An exposed β-strand edge with nonpolar side chains around it poses a twofold chemical problem: a binder must satisfy the backbone's hydrogen-bonding groups while covering the greasy surface beside them. The target here, an elicitor-responsive protein 3-like sequence from Typha (possibly a single domain), offers such a site to an 82-residue minibinder. All structures and binding effects described are model predictions, and experiments could show otherwise.

Target: MFPVNYGIQNQTLEVRVLGCNMLRNTEYFTTQDPYVILEYGGTKYRTRTCTDGGRNPSFNDRFLIRLIEGLLEMNIYVWNSNTFMSDTFIGSGRVQLQTVIDVGYSGDPCMLQTTSERYAGQVNLIMHYSGANVSVSLLPTLFMGYISFLKPFN

Starting binder: MPESDVRISKDELFEIIEELAEEGDRERVIAEAVKAMVEAVPSSSNPESMKNSFKWQFYERFGIDDAEFDRLYASGEAELSQ

Computed backbone of the complex, before any changes:
């Protein structure tokens, strides 16, 4: 029997970036303007900038990311947006995709660190993957009788 | 029998549930599908994530918001405990 979820190549992962908490503060006199970059397989996805978001910005930005077979990590970078100088790095983290690929959902926060590996806050995100499989043995026999009658499994 | 580890993607499963809901009593089909999830979730290796994955599918495919899903899920739990 071939596995139903044979591979993840080019399937869609939904990532919703809710916001951040307890971000490192990078501005002395003003409130920082954070944004989040997701990097996966050489492609970057950027949230809006949360103007005056400070340490606890909210975004609620949604991204549809095409999965790459064998690539089970996603990088997250958080920056402070500046108008007249280079943007300031706040922190970065790494998200493991195994749970969302296996089960179809992940709500775990992503912890951030500075380049010196000091705590820099966290990113709150929710991920969904509809290609995740369910073992038929977990489903009630009567319910499976209904679906098998209408649509035989492949 | 060895075929007990047959797997179906959530996409495939919910396409079938949509078909059933279109052909029959939509509300009843949704309630029966949620009740099936109530039976499956505790046996999962990651029950909370499995429940949340199902919740998302009902939202995306049927417009069932979190509060309504939670009500249906609790109703299914009550029925199964009788």
């Amino acid at each position: 029997m071939f596995p139903v979820n044979y591979g993840i190549q080019n399937q869609t992962l939904e990532v919703r970036v809710l916001g951040c908490n307890m971000l490192r503060n990078t501005e002395y006199f003003t409130t920082q303007d954070p944004y989040v970059i997701l990097e996966y397989g050489g492609t970057k996805y950027r949230t809006r900038t949360c103007t005056d978001g400070g340490r606890n910005p909210s975004f609620n930005d949604r991204f549809l990311i095409r999965l790459i077979e064998g690539l089970l990590e996603m990088n997250i970078y958080v920056w402070n947006s500046n108008t007249f100088m280079s943007d300031t790095f706040i922190g970065s983290g790494r998200v493991q995709l195994q749970t969302v690929i296996d089960v179809g959902y992940s709500g775990d926060p992503c912890m951030l660190q500075t380049t010196s590996e000091r705590y820099a806050g966290q990113v709150n995100l929710i991920m969904h993957y509809s290609g995740a499989n369910v073992s038929v043995s977990l489903l009630p026999t009567l319910f499976m009788g209904y679906i098998s009658f209408l649509k035989p499994f492949n | 029998m060895p075929e007990s580890d047959v797997r179906i993607s959530k996409d495939e499963l919910f396409e079938i549930i949509e078909e059933l809901a279109e052909e029959g009593d939509r509300e009843r089909v949704i309630a029966e599908a949620v009740k099936a999830m109530v039976e499956a979730v505790p046996s999962s290796s990651n029950p909370e994530s499995m429940k949340n994955s199902f919740k998302w599918q009902f939202y995306e495919r049927f417009g069932i918001d979190d509060a309504e899903f939670d009500r249906l899920y609790a109703s299914g739990e009550a029925e199964l405990s009788q």

At the start, the binder's first strand pairs with the target's, V6 with target V136 and I8 with target V134. K10 and D11, at the head of helix 1, continue the backbone bonding to target A132 and S130. The rest of helix 1 and helix 2 cover a largely nonpolar stretch from target L138 to K151, while helix 3 lies along target V103, G104 and Y105. Each mutant is made from the current lead, initially this design, and compared with it. All mutations are in the binder.

In a word, the prediction for L20A with N52T is neutral. Shortening L20 in helix 1 removes its contact with target L150, while threonine in helix 3 rests against target Y105 as asparagine did. The leucine contact appears dispensable in this pose, and neither mutation is kept.

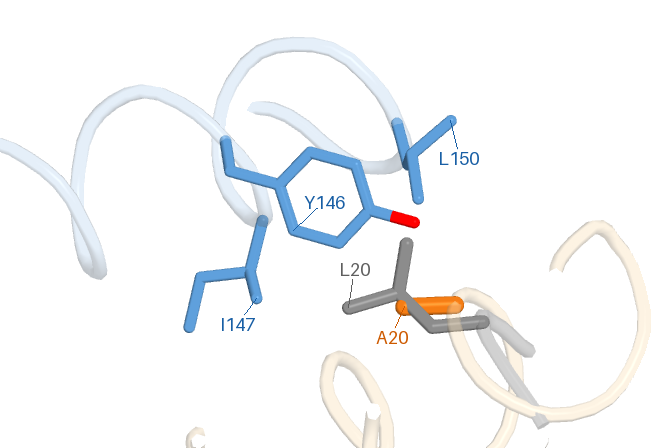
L20A beside target Y146, I147 and L150, with the old side chain in gray, the new one in orange and target residues in blue. Throughout, dashed lines are the polar contacts of just the one model drawn; the text counts only contacts that most of the models share.

With I8N and S53A, the binder is predicted to grip the target far worse. In the lead, I8 pairs with target V134 and touches target F153, and S53 hydrogen-bonds to the backbone of target V103. The mutant cannot be placed reliably. A polar amide in a nonpolar spot and the loss of the serine hydroxyl are both plausible causes.

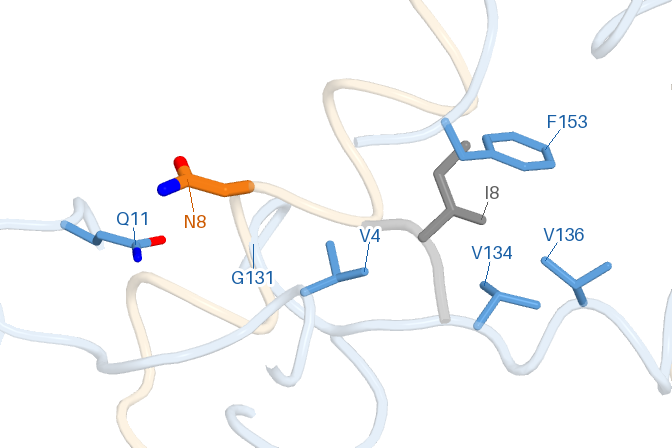
I8N, overlaid on the earlier pose, with target V134, V136 and F153.

As for S49D with S53D, the binder ends up with much weaker predicted binding. Both serines in helix 3 lie against target V103, and their replacement leaves no dependable pose. Aspartate normally cannot donate a hydrogen bond to a backbone carbonyl, and two carboxylates would probably be costly to shield from water here.

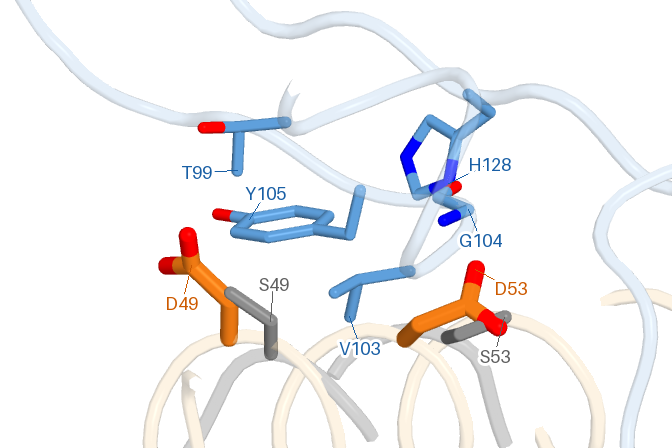
S49D and S53D near target V103, G104 and Y105.

P2K with N46K yields a binder predicted to grip more firmly than the current lead. Position 2 has no lasting target contact before or after. In a binder loop, N46 only grazes target T99 and V103, whereas the longer K46 settles against T99. The pose also shifts: V6 trades side-chain contact with target V136 for L138, D5 gains target V136 and S137, and L13 and L20 leave target L139 and L150. Lysine's reach may help, although neither mutation is isolated. Both enter the new lead.

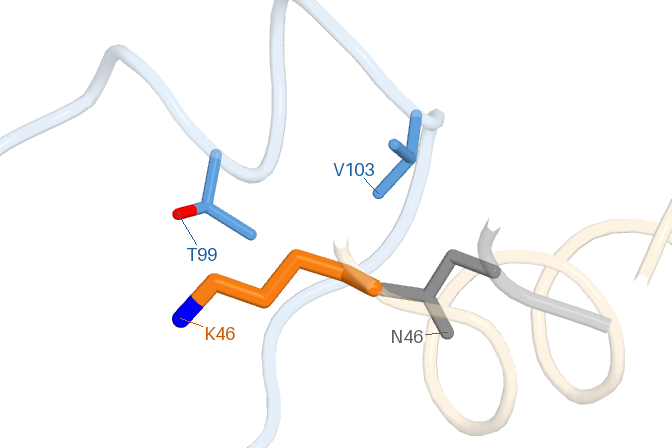
N46K with target T99 and V103.

The predicted verdict on V6K with L20T is worse binding. K6 keeps the backbone pairing with target V136 but loses valine's contacts with target L138 and Y146, a nonpolar patch that may not welcome a charge. T20 touches target Y146 in place of L142 and G145. The pose moves, D5 loses its hold on the target strand, and the mutant is discarded.

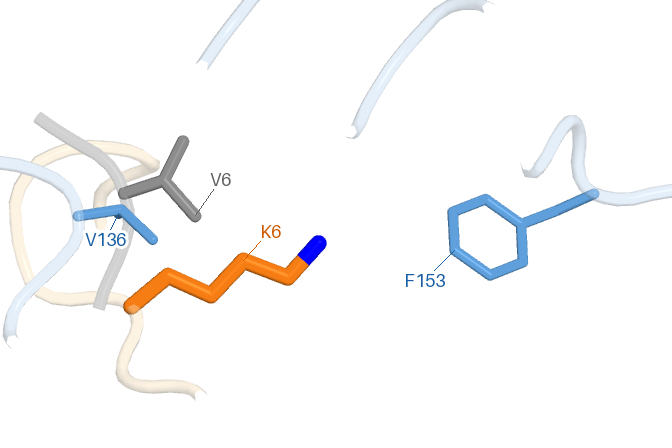
V6K with target V136 and F153, the old binder overlaid on the new pose.

With A33M and A36I, the modelled grip is weaker. These helix 2 alanines only brush the target, A33 at L142 and A36 at V136 and S137. M33 finds no steady partner, and although I36 reaches target V136, both V6 and I8 lose target Y146. The added bulk may disturb the seating of the binder's strand.

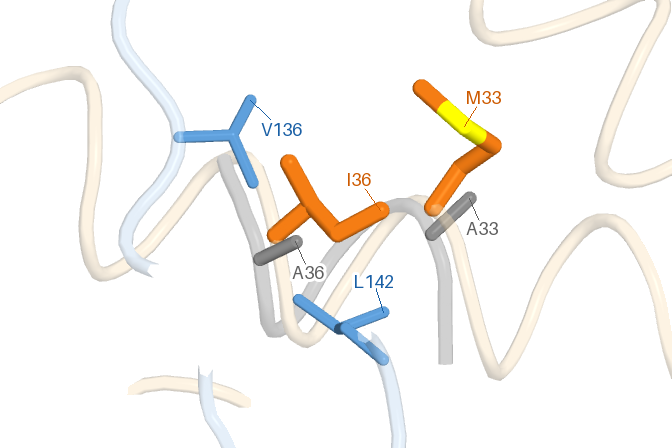
A36I and A33M with target V136 and L142, the old binder overlaid on the new pose.

For I8Q, L20F, A36P and N52H together, predicted binding ends up far worse. The lead has I8 against target Y146, L20 against target L142 and G145, and N52 against target Y105, but the mutant has no trustworthy placement. A polar residue at position 8 and a proline within helix 2 are likely liabilities that cannot be separated from the other changes.

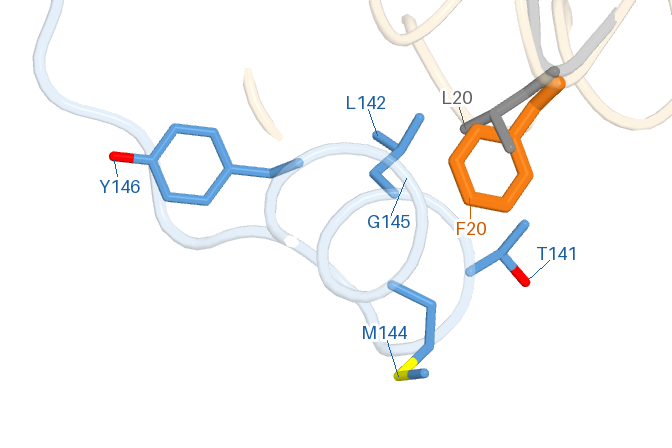
L20F, overlaid on the earlier pose, with target T141, L142, G145 and Y146.

D5F, K10D, E15Q and N52K yield a binder expected to hold much less firmly. D5 had hydrogen-bonded to target S137 and K10 to the backbone of target V103, with E15 skimming target F149 and N52 touching target Y105. No reliable complex emerges. Phenylalanine cannot make the first bond, and aspartate is poorly suited to the second, so either loss could contribute.

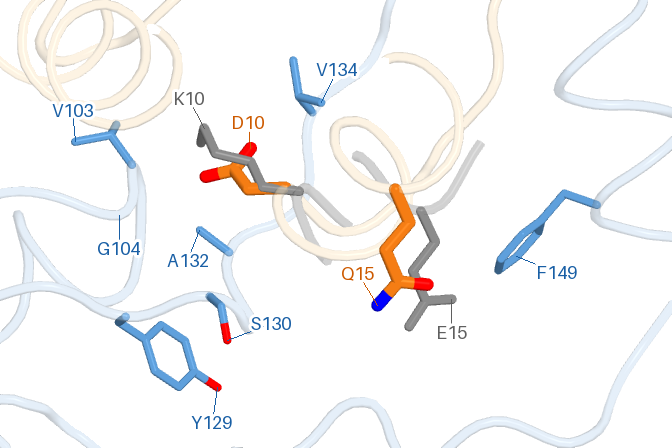
K10D and E15Q with target V103, A132, V134 and F149.

Summed up briefly, I8V with I17K is predicted to be far worse, and its pose is uncertain. Valine suits a strand but is shorter than the isoleucine that reached target Y146. Lysine puts a charge where I17 lightly met target L142, and might also unsettle the binder's own core. The lead stands.

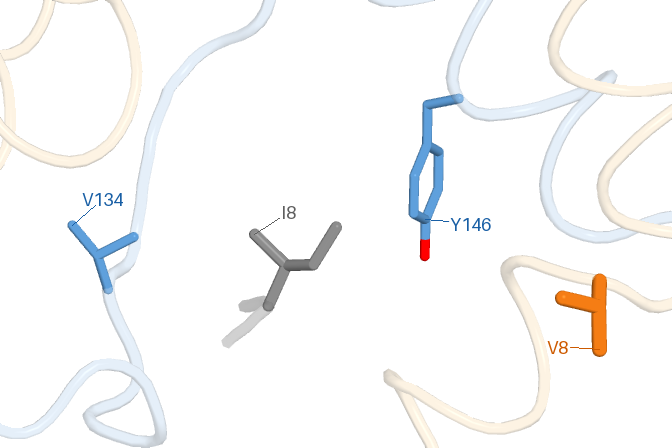
I8V, overlaid on the earlier pose, with target V134 and Y146.

With V6G and K10Q, the binder is predicted to grip better. G6 gives up target L138 and Y146 yet retains the backbone pairing with target V136. Q10 preserves lysine's bonds to target V103 and A132, adds a backbone bond to target S130, and nestles against target A132 and V134. In the shifted pose, I8 gains target V136 and S53 bonds to the backbone of target G104, while D5 and R7 lose hydrogen bonds. A neutral residue may sit more easily at position 10, though the gain belongs to the pair, and both are carried forward.

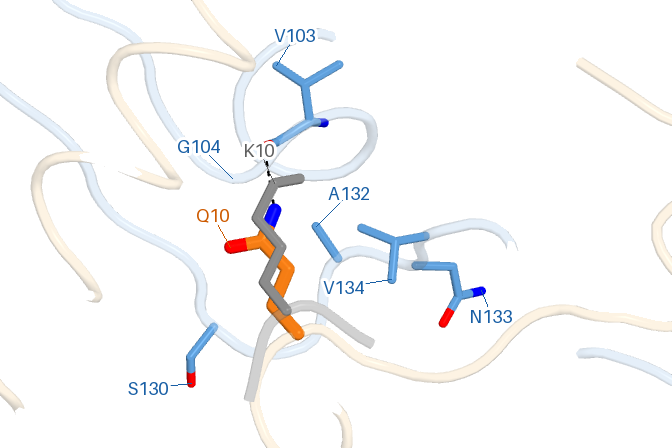
K10Q with target V103, S130, A132 and V134.

As for I8V, Q10K, I17V and N52I, the binder ends up binding far worse in the model. V8 keeps target V134 and V136 but no longer reaches target L139. Restoring lysine removes position 10's backbone bond to target S130 and its side-chain contact with target A132. V17 and I52 keep their predecessors' partners, target L142 and Y105, so the visible losses point to positions 8 and 10 without proving either responsible.

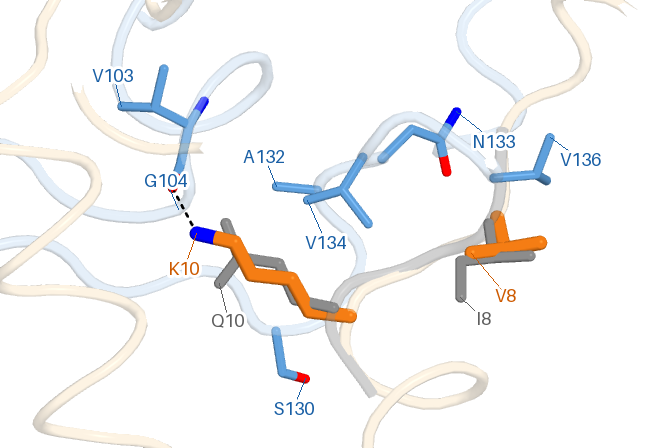
Q10K and I8V with target S130, A132, V134 and V136.

Q10Y with S53L yields a much looser predicted grip. Tyrosine keeps the backbone bonds to target S130 and A132 but not glutamine's bond to target V103. Leucine touches target G104 and H128 but cannot replace serine's bonds to the target V103 and G104 backbone. N52 and F54 also lose target Y105 and V134, suggesting that the larger side chains displace helix 3.

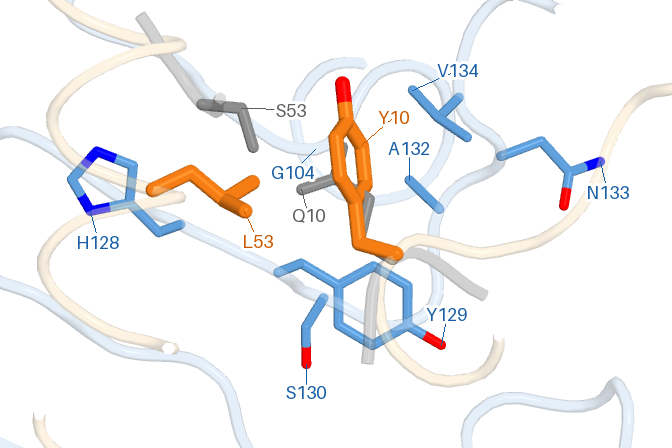
Q10Y and S53L with target G104, H128, S130 and V134.

The prediction for D5E with Q10L is, in a word, neutral. Position 5 stays clear of the target. L10 gives up the hydrogen bond to target V103 but keeps the backbone bonds and lies against target S130, A132 and V134. Nearby, Q57 gains a bond to target S130 as D11 loses one. Nonpolar contact seems able to stand in for glutamine's polar bond, and the lead is unchanged.

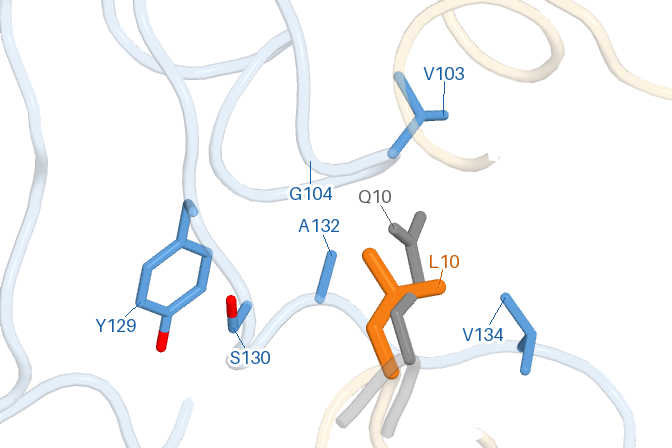
Q10L with target V103, S130, A132 and V134.

With D5E, G6V, Q10L and M50L, the computed grip improves. The restored V6 meets target L138, F143 and Y146, and L50 in helix 3 sits against target V103, which methionine only grazed. L10 again exchanges the bond to target V103 for contact with target S130, and E5 just brushes the target strand. As the pose shifts, S4 extends the backbone pairing to target L138 and R7 regains its bond to target S135. Since D5E with Q10L was neutral, the gain probably requires G6V, M50L or both. All four pass into the lead.

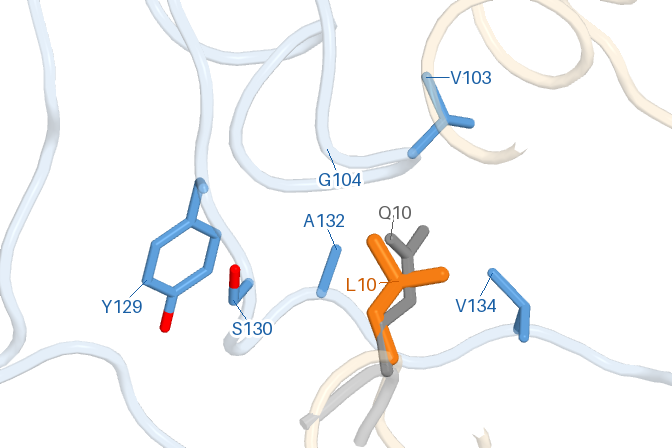
Q10L in this mutant, with target V103, S130, A132 and V134.

For E12P with A36S, expected binding ends up far worse, with no credible pose. E12 had rested against target F149, and A36 had lightly touched target S137 and L138. Proline could distort the start of helix 1, next to the bonds made by L10 and D11, while serine is a poorer helix former than alanine.

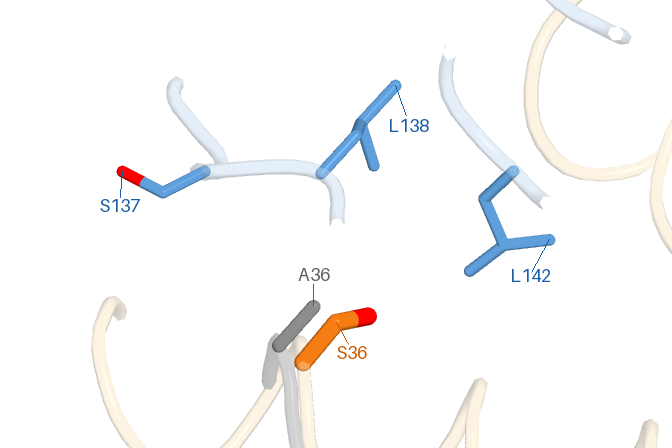
A36S, overlaid on the earlier pose, with target S137, L138 and L142.

I8N, L20A, S49I and L50K yield a binder modelled to hold far less firmly, and its placement is unresolved. The mutations remove nonpolar side chains that met target Y146 (I8), target T141, L142 and G145 (L20), and target V103 (L50), while enlarging the marginal S49. The combined loss of hydrophobic cover is a likely explanation.

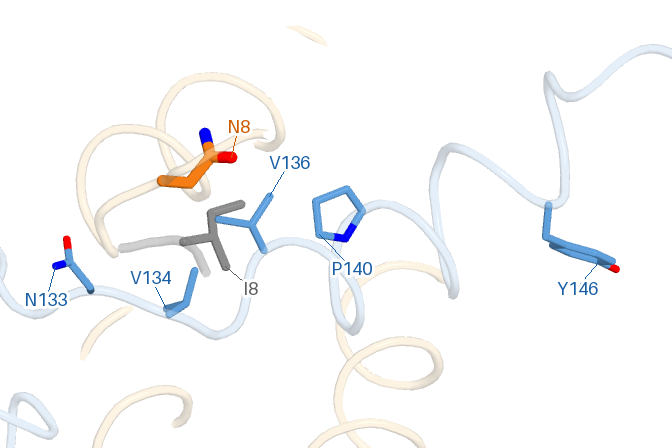
I8N with target V134, V136 and Y146.

In short, E3W with S75A is predicted to be worse. E3, in the binder's N-terminal loop, lay against target S137 and L139, whereas W3 makes no lasting contact. Position 75 in helix 4 is away from the interface throughout. S4 loses its pairing with target L138 and R7 its bond to target S135, as though the strand's end had frayed.

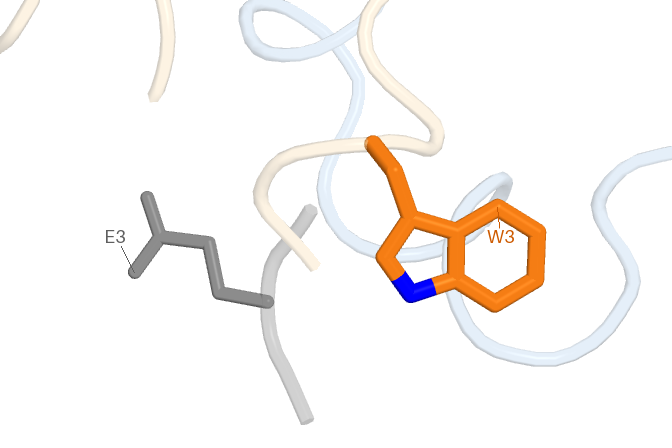
E3W, the old binder overlaid on the new pose, with no target residue close enough to be drawn.

With E12P and K35V, the predicted grip is far poorer, and the binder finds no settled position. Proline again replaces the residue facing target F149, while K35 in helix 2 had only skimmed target L139. The recurrence casts suspicion on proline in helix 1, although it is never tested alone.

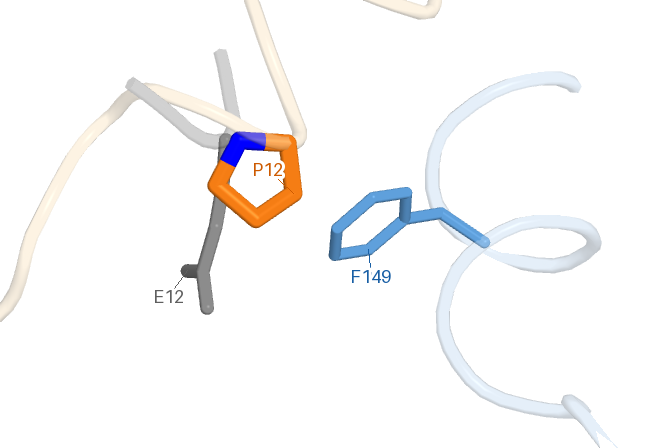
E12P, overlaid on the earlier pose, with target F149.

As for E3W with S4V, the binder is predicted to bind about as well as before. W3 now lies along target S137, L138 and L139, and V4 retains serine's pairing with target L138 and contact with target F143. Valine's preference for strands may steady this end, which would explain why tryptophan behaves differently than it did with S75A. Neither mutation is adopted.

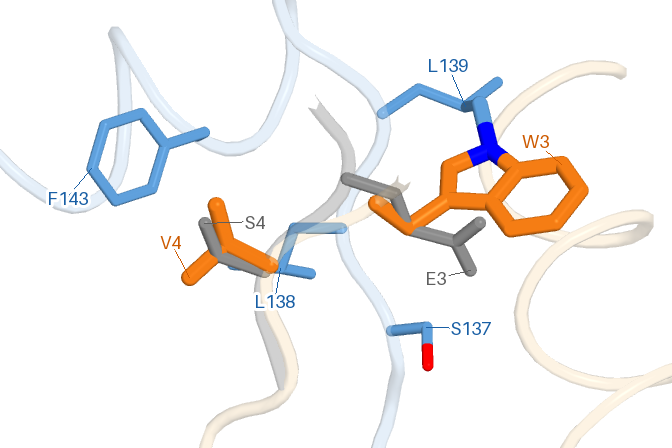
S4V and E3W with target S137, L138, L139 and F143.

The best design overall is therefore the lead formed by D5E, G6V, Q10L and M50L. It differs from the start by P2K, D5E, K10L, N46K and M50L, has a confidently modelled interface, and is predicted to bind far better.

Final binder: MKESEVRISLDELFEIIEELAEEGDRERVIAEAVKAMVEAVPSSSKPESLKNSFKWQFYERFGIDDAEFDRLYASGEAELSQ

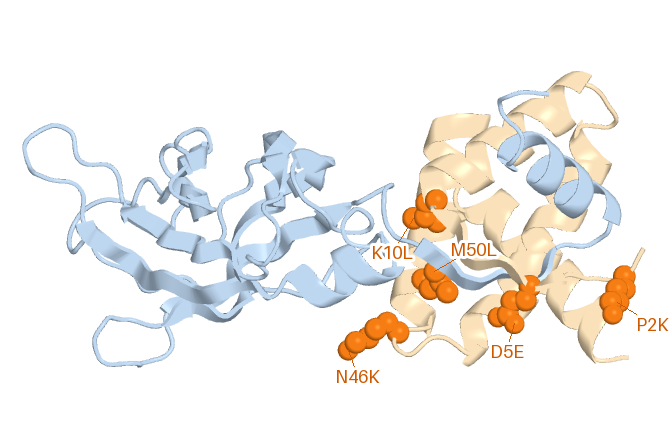
The final complex, with the target in pale blue, the binder in pale orange and side chains that differ from the start as orange spheres.

For this target, the predictions favor a continuous run of backbone bonds: binder positions 4, 6 and 8 paired with target L138, V136 and V134, then positions 10 and 11 engaging target A132 and S130. They favor isoleucine at 8, since every mutant replacing it fares far worse, though always with other changes present. Position 6 accepts valine or glycine, with valine also covering target L138, F143 and Y146. Position 10 does best with a neutral, medium-sized glutamine or leucine.

On one flank, binder I16 and L20 cover the target helix from T141 to F149, and E32 bonds to its backbone at T141 and L142. On the other, the predictions favor a small hydrogen-bond donor, serine, at 53 for the target V103 backbone, with leucine at 50 against V103 and lysine at 46 reaching target T99. Judging from combined mutations, they disfavor charges on the nonpolar contacts at 6, 17 and 50, aspartate at 10, 49 or 53, extra bulk at 33, 36 or 53, and proline within the binding helices.